Researcher: This site mixes greasy side chains and exposed backbone with several acidic groups, so a binder has to replace water on very different kinds of surface. The target is a virion structural protein from Paenibacillaceae, possibly just one domain of it.

Target sequence: MADIVSIVAGISYSTRASYIHVIDSNIAFPGLVVGARPAPVVASMIDAGFTLIEYGGNGNVTNYLLTRQSVVPPTCSPLEPFEGRLNTTVTVTTAAGTETGTLLYVGEDYVQLLESNGDVLLIPAYSIESVI

Starting minibinder, 79 residues: GPAPPGRREVVVRLTLLDADGRPVAPPARYRAWVALDGRPEYVVFEPLDQARRIRRRAARVRVEPLPPEEARKPPDYLN

Modeller: All the structures and binding effects here are computed, and none is an experimental measurement. Each round makes one mutation in the binder and compares it with the reference, the best design so far.

Researcher: What does leucine 14 to lysine do?

Modeller: Predicted affinity falls sharply. The strand residue Leu14 packs against the target's Leu122, whereas the lysine variant has no reliable pose. A charge is probably unwelcome at this greasy contact.

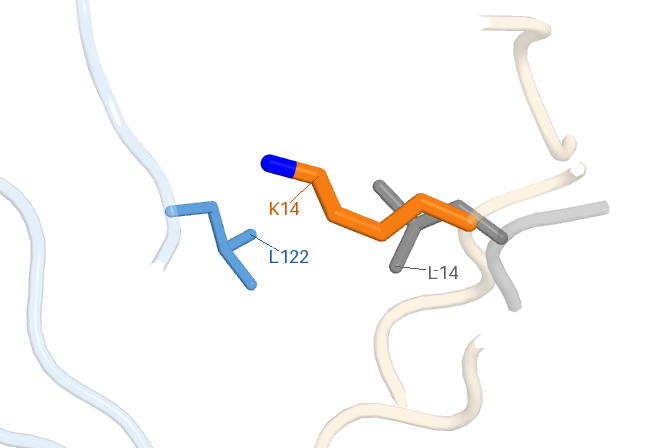
Leucine 14 to lysine near Leu122, overlaid on the earlier pose, with the old side chain gray, the new one orange and target residues blue. In every panel, a dashed line is a polar contact in that particular model; the text goes by what most predictions agree on, which may be fewer bonds.

Researcher: And glutamate 41 to tryptophan?

Modeller: The predicted effect is about neutral. Both side chains rest on the target's Ala95 and Ser127. Tryptophan removes a negative charge near the target's Glu129, but binder Val43 loses contact with target Thr94, which may offset any benefit. Glu41 stays.

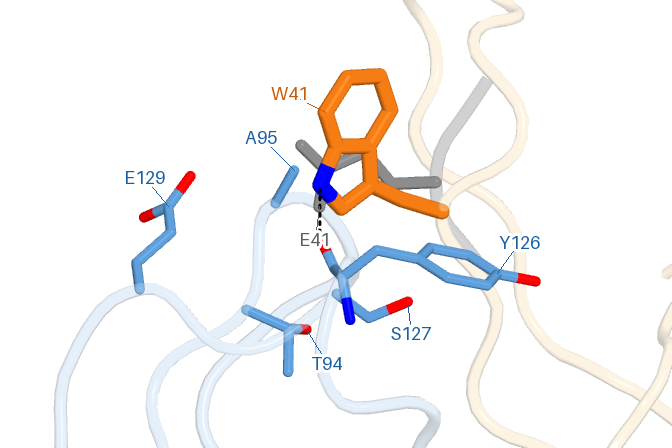
Glutamate 41 to tryptophan beside target Ala95, Ser127 and Glu129.

Researcher: Next door in that loop, what about tyrosine 42 to arginine?

Modeller: It is expected to be a much weaker binder. Tyr42 hydrogen-bonds through its backbone to the target's Ser127. Arginine instead pairs with target Glu99 and leans on Leu121. The pose shifts, and binder Arg7 and Arg39 lose their salt bridges, so the new pairing seems a poor trade.

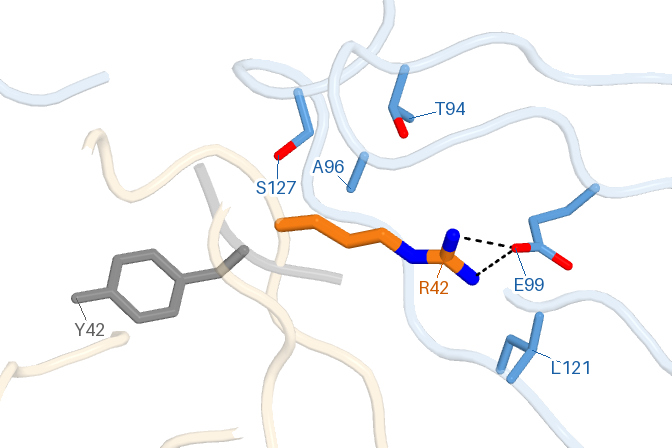
Tyrosine 42 to arginine with target Glu99, Leu121 and Ser127.

Researcher: How does phenylalanine 45 to arginine fare?

Modeller: The modelled interaction gets stronger, making this the new reference. Phe45, in the loop, packs on the target's Leu121, while arginine only grazes residues 119 to 121. The gain may come from the binder's helix, where Ala51 now hydrogen-bonds to target Gln112 and Ile54 packs against target Tyr110 and Leu122.

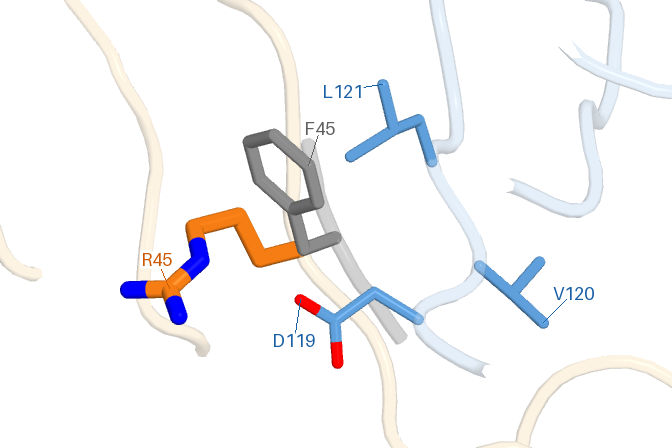
Phenylalanine 45 to arginine near target Asp119, Val120 and Leu121.

Researcher: With Arg45 in place, what about tyrosine 42 to histidine?

Modeller: Predicted affinity falls. The smaller ring only brushes the target around Pro124 and Tyr126, and the backbone bond to Ser127 goes. Binder Glu46 also loses its hold on target Gln112 and Val120.

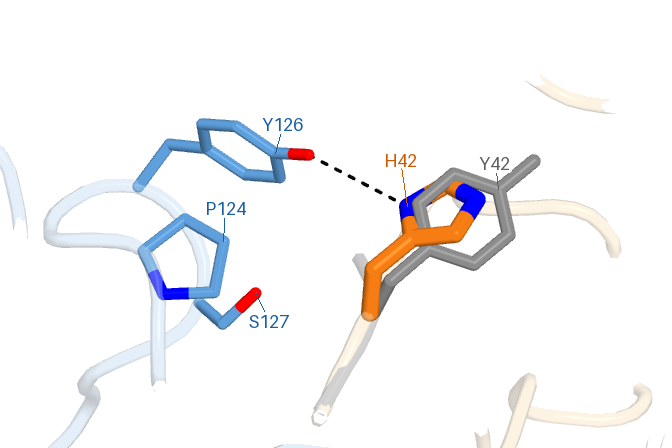
Tyrosine 42 to histidine beside target Pro124, Tyr126 and Ser127.

Researcher: And tyrosine 42 to glycine?

Modeller: The predicted effect is negative. Glycine hardly meets the target, and binder Val44 stops packing on target Leu122, although Arg45 gains salt bridges. All three replacements lose the Ser127 bond, suggesting that tyrosine holds the loop's backbone in position.

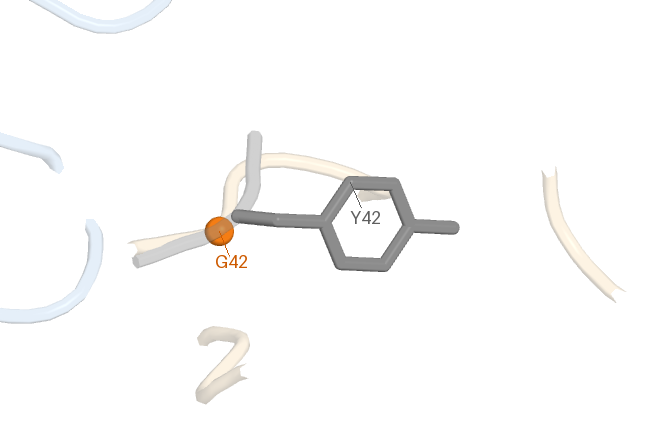
Tyrosine 42 to glycine, with no target residue near enough to draw.

Researcher: What happens with arginine 39 to phenylalanine?

Modeller: The modelled interaction gets weaker. From its loop, Arg39 forms a salt bridge with the target's Glu129. Phenylalanine has no charge to offer and finds no lasting contact, which probably accounts for the loss.

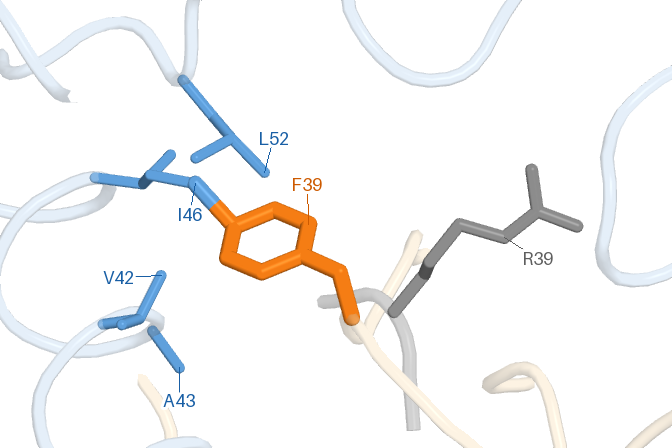
Arginine 39 to phenylalanine with target Val42, Ala43, Ile46 and Leu52.

Researcher: What about valine 43 to alanine?

Modeller: That is expected to be a weaker binder. In the reference, Val43 packs against the target's Thr94 and Leu121, and alanine seems too short to do so. The pose moves, and binder Val44 and Glu46 lose packing further along the loop.

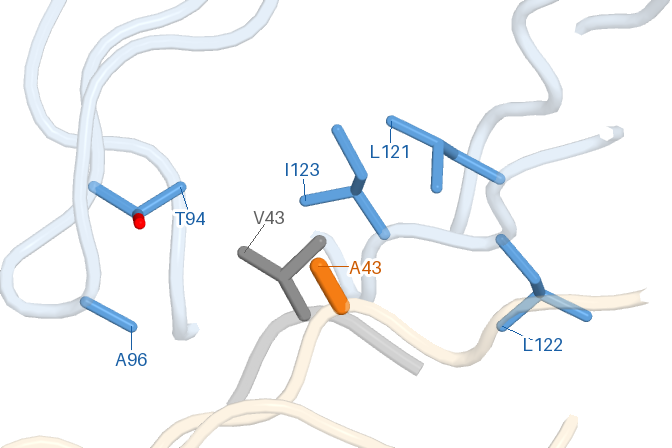
Valine 43 to alanine near target Thr94, Leu121 and Leu122.

Researcher: And alanine 59 to glutamate?

Modeller: Predicted affinity barely changes, so Ala59 stays. Both strand residues pack on the target's Glu108 and bond to it backbone to backbone. That bond needs no particular side chain, which may be why a nearby like charge is tolerated.

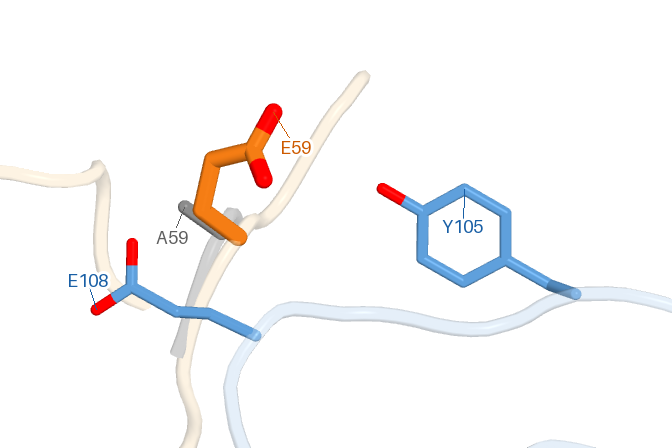
Alanine 59 to glutamate beside target Tyr105 and Glu108.

Researcher: In the first strand, what does arginine 7 to tyrosine do?

Modeller: The predicted effect is strongly negative. Arg7 packs on the target's Ala96, bonds to its backbone and pairs with Glu99. Tyrosine packs on and bonds to both Ala95 and Ala96, but cannot form the salt bridge. The pose shifts and binder Ala35, Glu41 and Val43 lose contacts, so the charge pair may anchor this side.

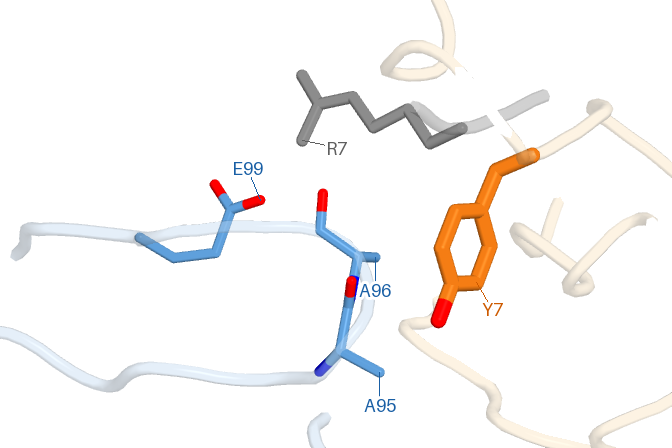
Arginine 7 to tyrosine with target Ala95, Ala96 and Glu99.

Researcher: How about valine 61 to phenylalanine?

Modeller: The modelled interaction gets much weaker. Val61, in a strand, packs on the target's Tyr110 and Leu122, with a backbone bond to Asp109. Phenylalanine keeps these and reaches Pro124 and Tyr126, but the binder shifts and its Tyr42 loses the bond to target Ser127. The ring is probably too bulky.

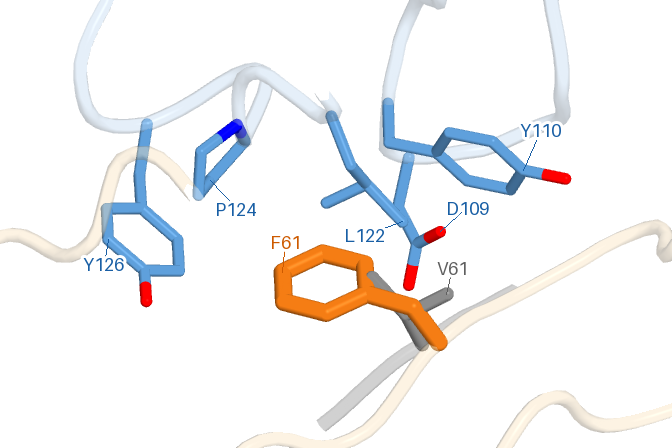
Valine 61 to phenylalanine among target Tyr110, Leu122, Pro124 and Tyr126.

Researcher: And glutamate 46 to proline?

Modeller: Predicted affinity rises greatly, and this becomes the reference, carrying Arg45 and Pro46. Glu46 hydrogen-bonds to the target's Gln112 and to the Val120 backbone. Proline gives up both bonds and keeps only the packing on Val120 and Leu122, so contacts alone don't explain the gain. It may stiffen the loop and avoid the cost of placing a charge against nonpolar groups.

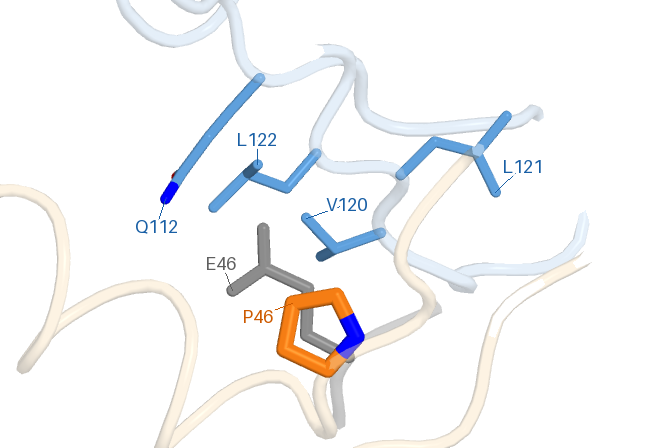
Glutamate 46 to proline beside target Gln112, Val120 and Leu122.

Researcher: From there, what about arginine 45 to tyrosine?

Modeller: It is expected to be a far weaker binder. Where arginine just skims the surface, tyrosine bonds to the target's Asp119 and packs on Leu121. However, binder Pro46 and Leu48 come off target Val120. As with phenylalanine, a ring seated here may hinder the fit further along.

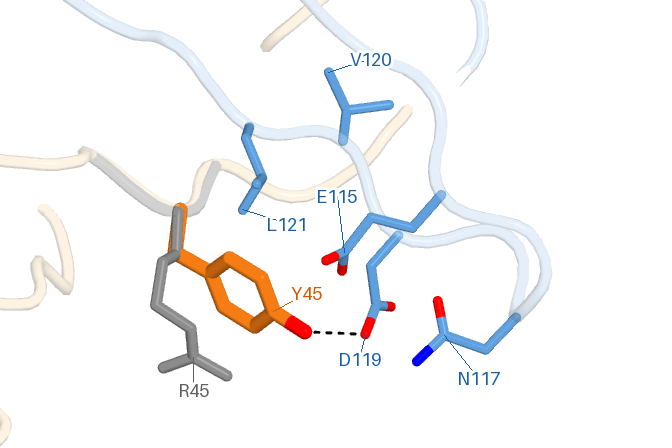
Arginine 45 to tyrosine near target Asp119, Val120 and Leu121.

Researcher: In the helix, how does arginine 55 to isoleucine fare?

Modeller: Predicted affinity falls steeply. Arg55 lies against the target's Tyr105 and Gln112 and hydrogen-bonds to the latter. Isoleucine keeps the packing and adds Leu104, but its side chain cannot hydrogen-bond. This spot seems to need a polar tip as well as a hydrocarbon stem.

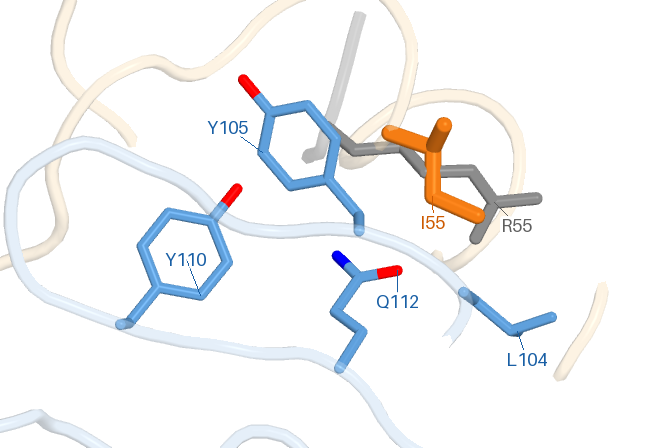
Arginine 55 to isoleucine with target Leu104, Tyr105 and Gln112.

Researcher: What does valine 43 to glutamine give?

Modeller: The predicted effect is negative. Glutamine still touches the target's Leu121 and hydrogen-bonds to Thr94, Glu99 and the Gly97 backbone. Yet binder Arg7 stops packing on target Ala96, and Pro46 leaves target Val120 and Leu122. Together with the alanine result, this suggests that valine's size suits the space.

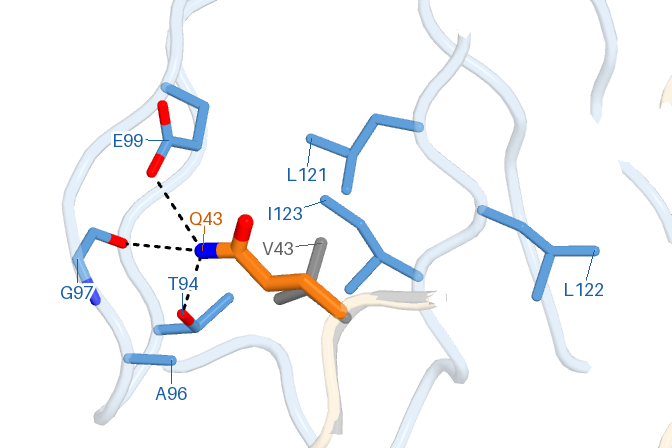
Valine 43 to glutamine among target Thr94, Gly97, Glu99 and Leu121.

Researcher: And valine 61 to serine?

Modeller: The modelled interaction gets considerably weaker. Serine keeps the bond to the target's Asp109 and the packing on Tyr110, but misses Leu122. Binder Ala51 and Ile54 lose contacts too, so a small, unbranched residue may give the helix too little support.

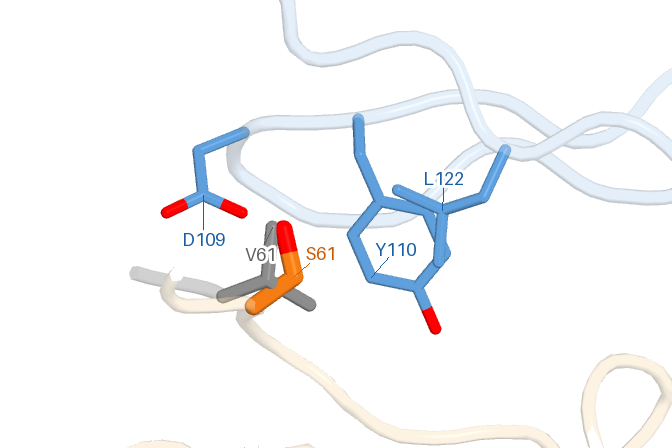
Valine 61 to serine beside target Asp109, Tyr110 and Leu122.

Researcher: What about alanine 59 to leucine?

Modeller: Predicted affinity stays about level, and the reference stands. Leucine keeps alanine's backbone bond and packing with the target's Glu108, although binder Arg60 loses its salt bridge to that residue. Again, the backbone seems to do the work.

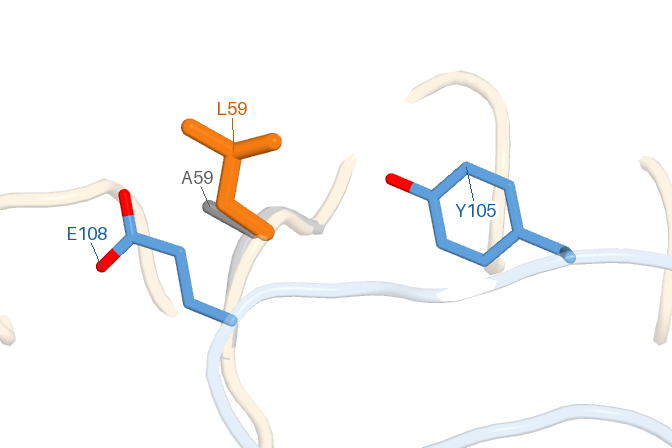
Alanine 59 to leucine near target Tyr105 and Glu108.

Researcher: And valine 61 to threonine?

Modeller: It is expected to bind about equally well, so Val61 stays. Like serine, threonine holds the target's Asp109 and Tyr110 and misses Leu122, so that missing contact alone cannot explain serine's result. Binder Leu48 loses target Val120, but Ala51 and Ile54 keep their contacts. Valine's compact, branched shape, which threonine shares, is probably what matters.

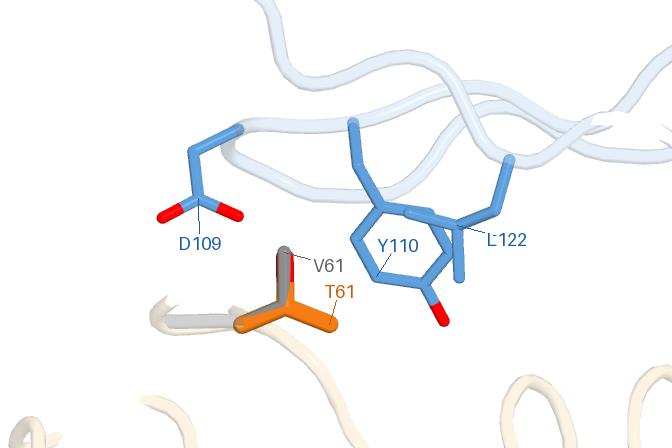
Valine 61 to threonine with target Asp109, Tyr110 and Leu122.

Researcher: Which design comes out best overall?

Modeller: The one combining phenylalanine 45 to arginine with glutamate 46 to proline. Its interface is confidently modelled, and it is expected to be a much stronger binder than the start.

Final sequence: GPAPPGRREVVVRLTLLDADGRPVAPPARYRAWVALDGRPEYVVRPPLDQARRIRRRAARVRVEPLPPEEARKPPDYLN

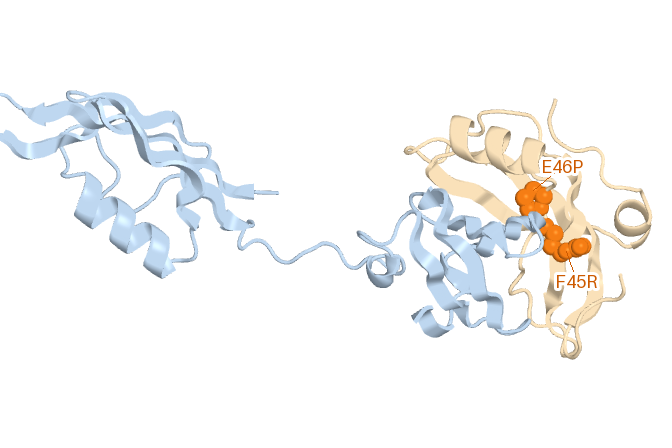
The whole final complex, with the target pale blue, the binder pale orange and the mutated side chains as orange spheres.

Researcher: So what does this target want from a binder?

Modeller: The predictions favor nonpolar cover for the target's Tyr110, Val120, Leu121 and Leu122, supplied by binder Val43, Val44, Pro46, Leu48, Ile54 and Val61. Around that patch they favor arginines at binder positions 7, 39 and 55, meeting target Glu99, Glu129 and Gln112 respectively. Binder residues 42, 44, 59 and 61 add backbone hydrogen bonds, with tyrosine preferred at 42 and a compact, branched side chain at 61. Positions 41 and 59 look tolerant.

The changes to avoid are lysine at 14, a ring in place of Arg45, a return to glutamate at 46, and a smaller or larger side chain at 43 or 61. Extra contacts at one residue bring no predicted benefit when they loosen the rest of the interface.